A tryptophan on a helix gives this target site its most distinctive feature: a broad aromatic face with a tyrosine, a lysine and methionines further along the same helix. The target is an HPF/RaiA family ribosome-associated protein from Oxalobacteraceae, and the sequence shown may be one domain of it. The binder is a 93-residue minibinder. Every structure here is a computer model, and every verdict on binding is drawn from such models, with nothing tested in the laboratory.

Target sequence: MQFDIRSESFELTTALHRYARRRLDFALSRFLPNLDNVCVRLIDENGPRGGIDKRCQVRLRLQGISEVIINTVATDLYVAIDRAADRAGNTVARRWARYKQSMRARMLPPHRSIEYVLAQ

Starting binder, the first baseline: MSLLEELRAADARDEPLEALTIFLIREVRVYLRGARRKLREARARGSPPSIIEMIESIIAEIERLLRQLRAALRRVRRRRRRIRARAARLENQ

In silico complex, binder last:
């Protein structure tokens, strides 16, 4: 699994690239075998004007699940990355749990009659 | 109602329960075969370890259900044997 980390409108430092990579790798670690490339875009929307204008967009795809897109904004790129990593980890975990439950529903026998018999 | 009539009624109530339990065992075995086939297909496709582990976990759940149903069948059969033995003793008095 590879991270494709890019910046828009500013030069991506080695320190920022390494931080984004580590943070997302940690957040997504238990799903890495099921992930395609994880694409990250770092955007400085207002440049020198400042404000709440640093964006982190994360795009990823799990096998059997539609694309997940996370957008976060903050006054600082490191904070935007932190929030994006947390949201990506949580979103992937929720969608994986739903995928697993759907698979169980298709593969397990109906439960009501079994419950009745086992309670007798 | 006599005790003999009560015993015969108890056995009659257990008859459909035994039949349902046998039917459910057969149905669960169909699901188990289907799940095992899905595991073989996933392995042949080179599915990720997390997919394989999820299917293996589902198979384990089905195997557990099958064990529970077989125990339930033994329980109802034992109960019916005891009822019939009591009824037979009363008929010989």
């Amino acid at each position: 699994m590879q991270f494709d980390i890019r910046s828009e409108s500013f030069e991506l430092t080695t320190a920022l690239h390494r931080y984004a990579r580590r943070r997302l790798d940690f957040a997504l670690s238990r799903f890495l075998p099921n992930l395609d490339n994880v694409c990250v875009r770092l955007i400085d929307e207002n440049g020198p004007r400042g404000g709440i204008d640093k964006r982190c967009q994360v795009r990823l795809r799990l096998q059997g699940i539609s694309e997940v897109i996370i957008n976060t904004v903050a006054t600082d790129l490191y904070v935007a990355i932190d929030r994006a990593a947390d949201r990506a980890g949580n979103t992937v975990a929720r969608r994986w749990a739903r995928y697993k439950q759907s698979m169980r529903a298709r593969m397990l026998p109906p439960h009501r009659s079994i419950e009745y018999v086992l309670a007798q | 109602m006599s005790l003999l009539e009560e015993l015969r009624a108890a056995d009659a109530r257990d008859e459909p329960l035994e039949a349902l339990t046998i039917f459910l065992i057969r149905e669960v075995r169909v699901y188990l075969r289907g799940a095992r086939r899905k595991l073989r297909e996933a392995r042949a496709r080179g599915s990720p370890p997390s997919i394989i582990e999820m299917i293996e976990s589902i198979i384990a759940e089905i195997e557990r259900l099958l064990r529970q149903l077989r125990a339930a069948l033994r329980r109802v059969r034992r109960r019916r044997r005891r009822i019939r033995a009591r009824a037979a003793r009363l008929e010989n008095q």

The tryptophan is target Trp96. Binder helix 2 runs past it, with Ser50 and Ile51 against Trp96 and Met54 and Ile58 further along, towards target Arg104 and Met107. Binder helix 1 covers the other side of the site, where Leu17, Leu20 and Leu24 meet target residues from Ser113 to Gln120. Each design below is compared with the current baseline, which changes only when a design outranks it.

What happens when G34N and I55L are made together? Binder Gly34, on helix 1, has no steady target contact, and binder Ile55, on helix 2, only grazes target Met107.

Prediction: the design is more likely to bind, by the model, and becomes the baseline. Leu55 now packs against Met107, while Asn34 still touches nothing steadily. The fuller greasy contact may help, but the two substitutions are not separated.

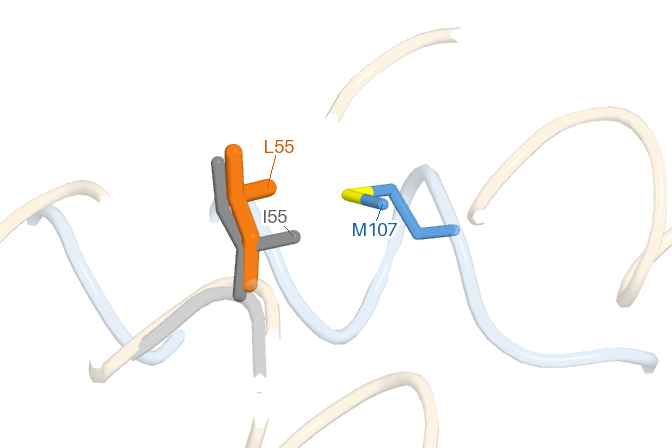
Close-up of I55L with target Met107; the old side chain is gray, the new one orange and the target blue. The close-ups each come from a single predicted structure, whose polar contacts are dashed; a bond that most other predictions lack is treated as absent in the text.

Next come P48S and M54L. Binder Pro48, in the loop before helix 2, packs against target Gln63; binder Met54 lies on target Tyr99, Lys100 and Met103. Does the pair improve the baseline?

Prediction: beneficial, and both substitutions are kept. Leu54 holds all three of its predecessor's contacts. Ser48 gains a side-chain hydrogen bond to target Asn34 and a backbone one to Gln63, and neighboring Ser47 also bonds to Gln63. The added polar contacts are a plausible reason, though M54L may contribute.

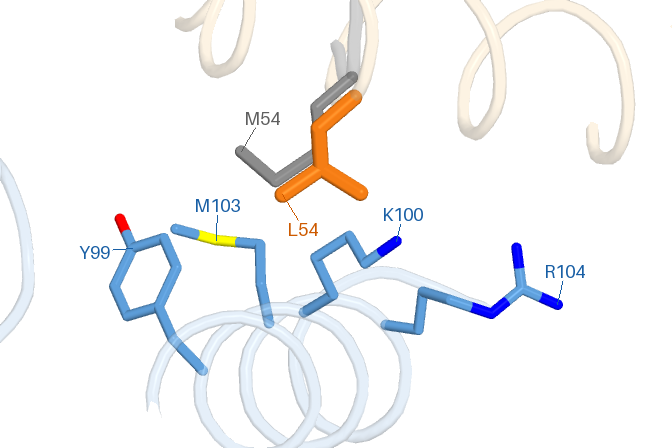
Close-up of M54L with target Tyr99, Lys100, Met103 and Arg104.

Suppose a charge is placed at position 55 through L55R, alongside A35L. Binder Leu55 packs against target Met107, which binder Ala35 just brushes. What follows?

Prediction: strongly deleterious, so the baseline stands. Arg55 shifts to target Met103, Leu35 gains little, and binder Val28, Tyr31 and Lys38 each lose a contact. A likely reason is that a charged side chain fits poorly among methionines, although A35L is not ruled out as a contributor.

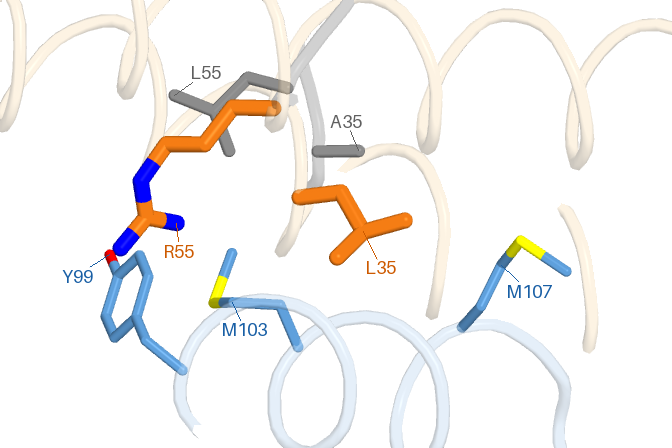
Close-up of L55R and A35L with target Tyr99, Met103 and Met107.

Can a long, charged side chain serve at position 50? This design combines S50R with L17I. Binder Ser50 hydrogen-bonds to target Asn34 through both side chain and backbone and packs on Trp96; binder Leu17 touches target Val117 and Gln120.

Prediction: neutral, and the baseline is retained. Arg50 reaches the backbone of target Arg30 and packs on Phe31, Asn34 and Trp96, but the hydrogen bonds to Asn34 are gone. Ile17 keeps only Gln120. New contacts may simply offset lost ones.

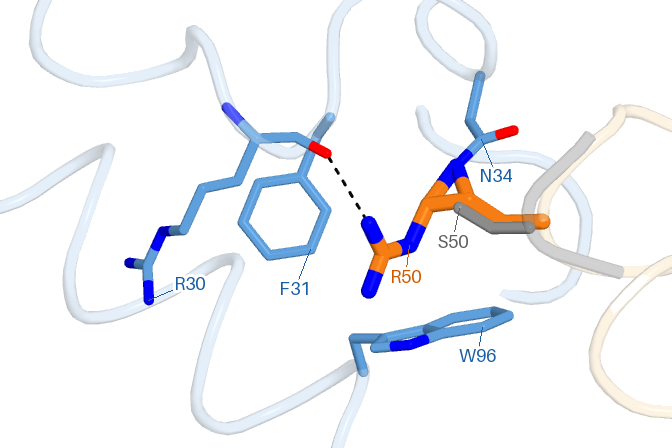
Close-up of S50R with target Arg30, Phe31, Asn34 and Trp96.

What does L24I do alone? Binder Leu24, on helix 1, packs against target Ser113, Ile114 and Val117.

Prediction: there is essentially no change, and leucine stays in the baseline. Ile24 keeps Ser113 and Val117 but gives up Ile114. The two side chains are similar in size and equally greasy, which probably explains the tie.

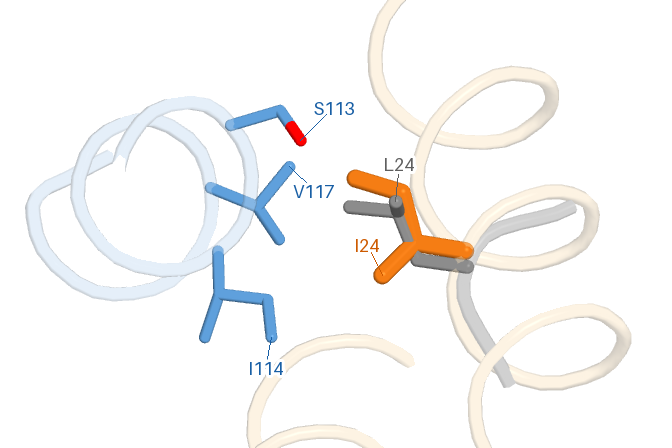
Close-up of L24I with target Ser113, Ile114 and Val117.

Now take S50N by itself. Binder Ser50 has its two hydrogen bonds to target Asn34 and its packing on Trp96. Does a somewhat larger polar side chain alter the result?

Prediction: this design is more likely to bind, by the model, and Asn50 enters the baseline. Both hydrogen bonds and the Trp96 contact persist, and Asn50 also packs against Asn34. Extra reach without added charge is the probable advantage, and here the gain belongs to a single substitution.

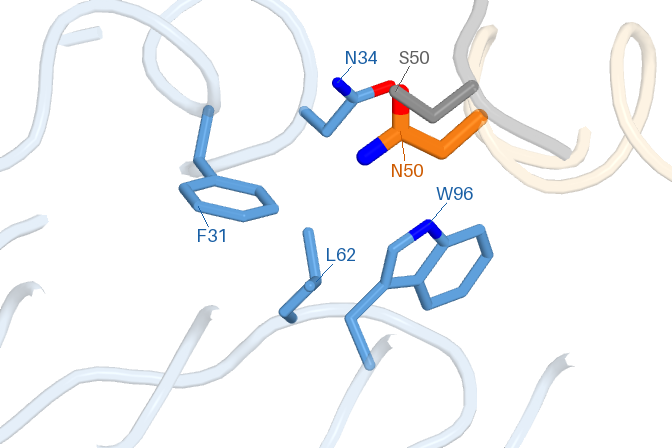
Close-up of S50N with target Phe31, Asn34, Leu62 and Trp96.

How much does the greasy side chain at position 65 matter? L65Q replaces a binder leucine that packs on target Pro109, His111 and Ile114.

Prediction: neutral, with the baseline unchanged. Gln65 touches only Pro109, so two contacts vanish without a visible penalty. The contacts do not explain why.

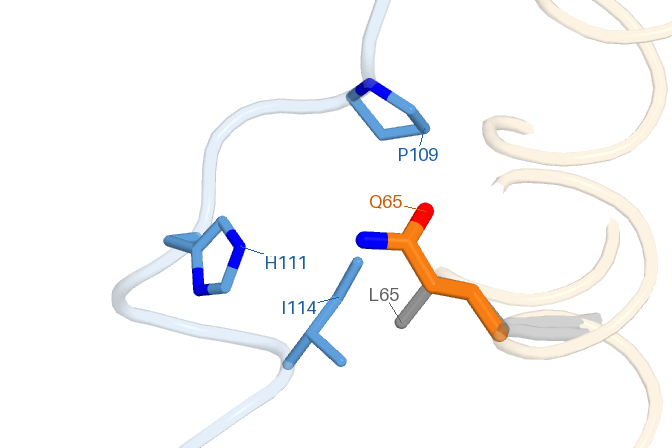
Close-up of L65Q with target Pro109, His111 and Ile114.

Binder Ile51 packs on target Gln63, Trp96 and Tyr99. What if I51T makes it smaller and more polar?

Prediction: less likely to bind, by the model; isoleucine remains in the baseline. Thr51 merely grazes Trp96 and loses the other two residues, and binder Ser47 drops its hydrogen bond to Gln63. The likely cause is lost greasy surface beside the aromatic rings.

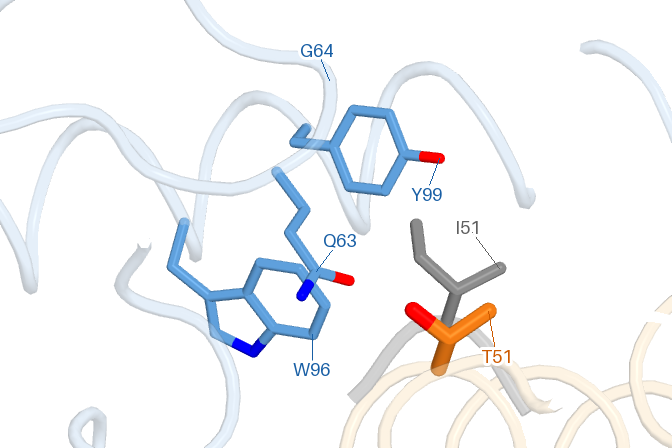
Close-up of I51T with target Gln63, Gly64, Trp96 and Tyr99.

Is the lysine at position 38 needed? Here K38A is paired with R29K. Binder Lys38 packs on target Met107, while binder Arg29 has no steady target contact.

Prediction: the pair is neutral and is not carried forward. Ala38 leaves only a light touch on Met107, and Lys29 keeps the positive charge away from any steady contact. Lys38 probably adds little here, since shortening it costs nothing visible.

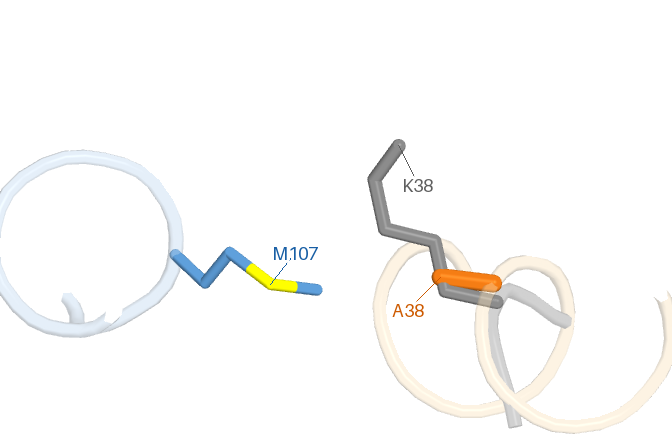
Close-up of K38A with target Met107.

Consider L54V together with Q68M. Binder Leu54 covers target Tyr99, Lys100 and Met103; binder Gln68 packs on target Leu118. Can the interface absorb both?

Prediction: deleterious, and the baseline holds. Val54 loses Tyr99, and so does neighboring Ile51, whereas Met68 keeps Leu118. Valine's smaller side chain is the likelier culprit, but the design does not isolate it.

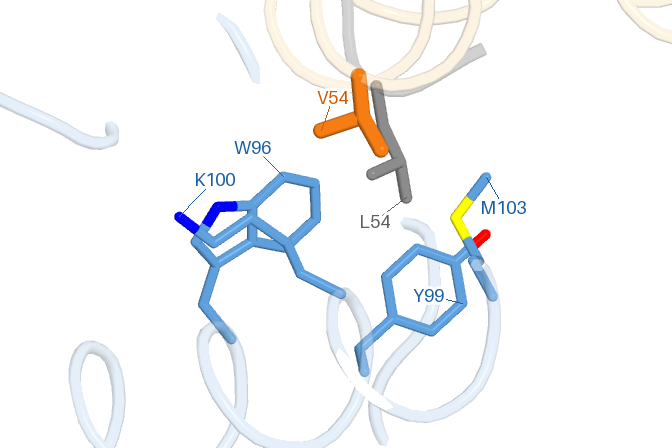
Close-up of L54V with target Trp96, Tyr99, Lys100 and Met103.

Would an aromatic ring suit position 24? L24F comes with E61D. Binder Leu24 packs on target Ser113, Ile114 and Val117, and binder Glu61 forms a salt bridge with target Arg104 while packing on Leu108.

Prediction: neutral, leaving the baseline as it is. Phe24 retains all three contacts. Asp61 preserves the salt bridge but not the Leu108 contact, as might be expected of a shorter acid with the same charge.

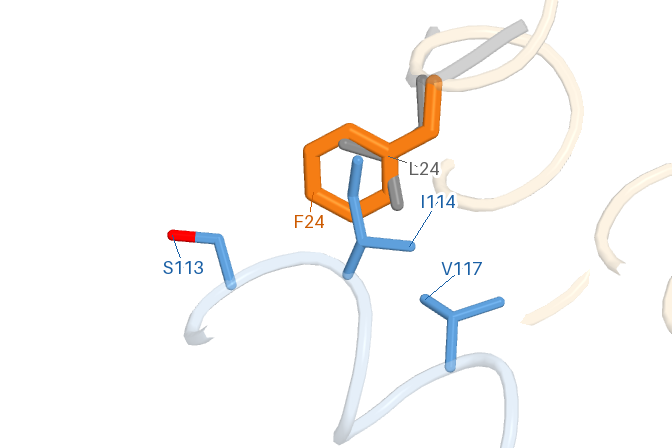
Close-up of L24F with target Ser113, Ile114 and Val117.

Position 51 returns, this time with I51Y. The binder isoleucine lies on target Gln63, Trp96 and Tyr99. Does a larger, aromatic residue do better?

Prediction: worse than the baseline, which keeps Ile51. Tyr51 holds Gln63 and Tyr99 and gains Met103, yet gives up Trp96. The ring is probably too bulky to fit as isoleucine does.

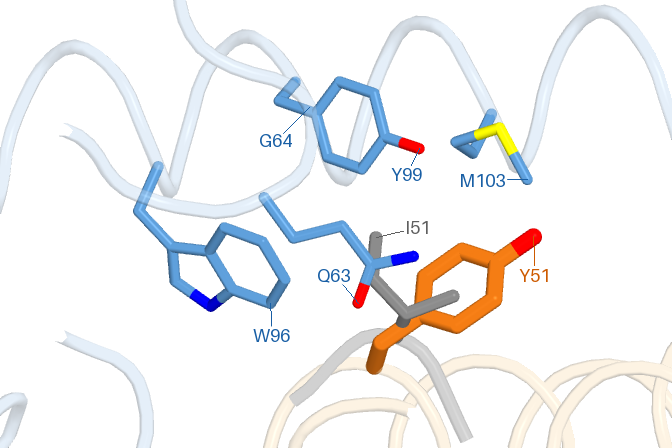
Close-up of I51Y with target Gln63, Gly64, Trp96, Tyr99 and Met103.

What does a negative charge do at position 50? N50D is joined by I62L. Binder Asn50 hydrogen-bonds to target Asn34 through side chain and backbone and packs on Asn34 and Trp96; binder Ile62 packs on target Leu108.

Prediction: deleterious, so neither substitution is kept. Asp50 forms a salt bridge with target Lys100 and a hydrogen bond to Trp96, but loses Asn34 altogether. Leu62 keeps Leu108 and adds Pro109. The new charge pairing seemingly fails to repay the lost Asn34 contacts, with any share due to I62L unknown.

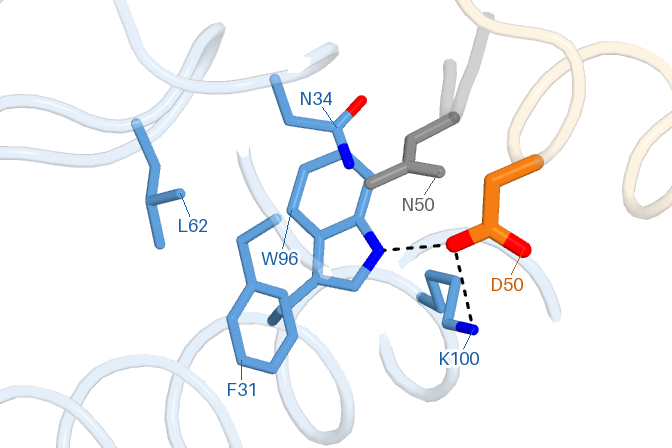
Close-up of N50D with target Phe31, Asn34, Leu62, Trp96 and Lys100.

Can helix 1 accept a charge at position 20? L20K is tested with P49M. Binder Leu20 packs on target Tyr116 and Val117, and binder Pro49 packs on target Asn34.

Prediction: neutral; the baseline does not move. Lys20 has only faint contact with Ser113 and Val117, while Met49 makes a backbone hydrogen bond to Asn34. One change may mask the other, so the tie does not show that either is harmless alone.

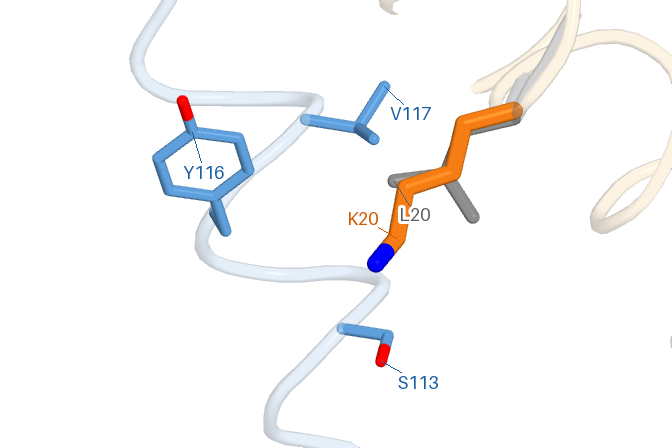
Close-up of L20K with target Ser113, Tyr116 and Val117.

Could a large aromatic at position 50 exploit target Trp96? N50W is combined with L17I. Binder Asn50 has its packing and paired hydrogen bonds at Asn34 as well as its contact with Trp96; binder Leu17 touches target Val117 and Gln120.

Prediction: less likely to bind, by the model, and the baseline stays put. Trp50 adds Phe31 and keeps the backbone hydrogen bond to Asn34, but the side-chain one disappears. Ile17 again loses Val117. Losing that polar link may outweigh the added aromatic surface, though L17I leaves some doubt.

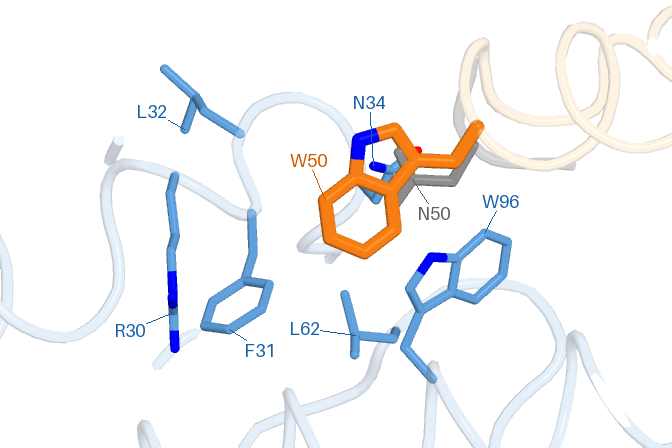
Close-up of N50W with target Arg30, Phe31, Leu32, Asn34, Leu62 and Trp96.

P49M appears again, now beside Q68V. Binder Pro49 packs on target Asn34 and binder Gln68 on target Leu118. Does this combination shift the balance?

Prediction: no meaningful change, and the baseline is retained. Met49 bonds to Asn34 through its backbone, and Val68 keeps Leu118. Binder Asn50 trades its side-chain hydrogen bond to Asn34 for one to the backbone of Gln63. The polar contacts are rearranged rather than plainly lost, which fits a tie.

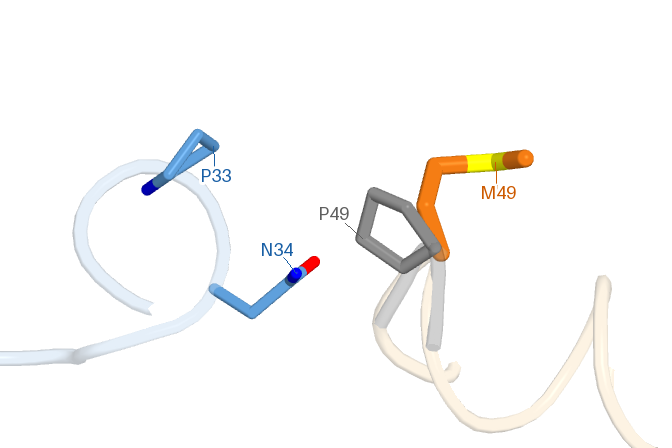
Close-up of P49M with target Pro33 and Asn34.

Finally, S48P restores proline to the loop, accompanied by K38D. Binder Ser48 packs on target Asn34 and makes a backbone hydrogen bond to Gln63; binder Lys38 packs on target Met107. What is the effect?

Prediction: deleterious, and the baseline keeps Ser48 and Lys38. Pro48 packs on Asn34 and Gln63 but lacks the backbone hydrogen bond, and binder Ser47 and Ile51 also lose Gln63. Asp38 still reaches Met107. Weaker polar anchoring at Gln63 is a reasonable explanation, but the reversed charge at position 38 may matter too.

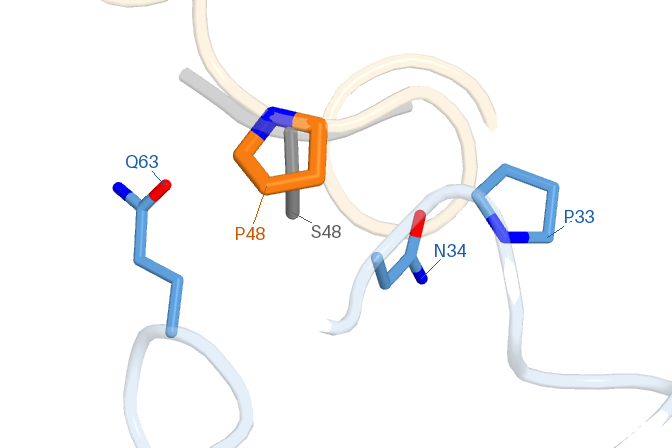
Close-up of S48P with target Pro33, Asn34 and Gln63.

The best design overall is therefore the baseline set by S50N. It carries G34N, P48S, S50N, M54L and I55L, and is predicted to be far more likely to bind than the starting design.

Final binder: MSLLEELRAADARDEPLEALTIFLIREVRVYLRNARRKLREARARGSSPNIIELLESIIAEIERLLRQLRAALRRVRRRRRRIRARAARLENQ

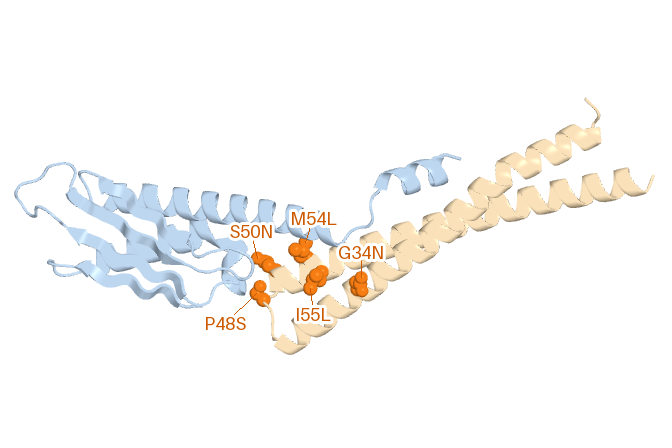
The whole final complex, with the target pale blue, the binder pale orange and the side chains that differ from the start shown as orange spheres.

What does this target want from a binder? The predictions favor a mid-sized greasy residue at binder position 51, against target Gln63, Trp96 and Tyr99: isoleucine outranks both threonine and tyrosine, each tested alone. At position 50 they favor a neutral polar side chain that bonds to target Asn34. Asparagine beats serine directly, while aspartate and tryptophan fall behind in designs that also change another residue.

Leucine looks suitable at positions 54 and 55, facing target Tyr99, Lys100, Met103 and Met107. Valine at 54 and arginine at 55 are best avoided, with the caution that both were tested in pairs. Serine at 48 appears to help the loop hold Gln63, again on paired evidence.

Elsewhere there is more freedom. Position 24 accepts leucine or isoleucine, and probably phenylalanine; position 65 tolerates glutamine. An acid at 61 can meet target Arg104, and both lengths tried keep that salt bridge. At 38, losing the lysine side chain seems harmless, but an acid there remains doubtful. The broad lesson is to match greasy surface to the Trp96 helix, keep neutral polar contacts at Asn34 and Gln63, and not assume that a larger side chain or a new salt bridge will repay what it displaces.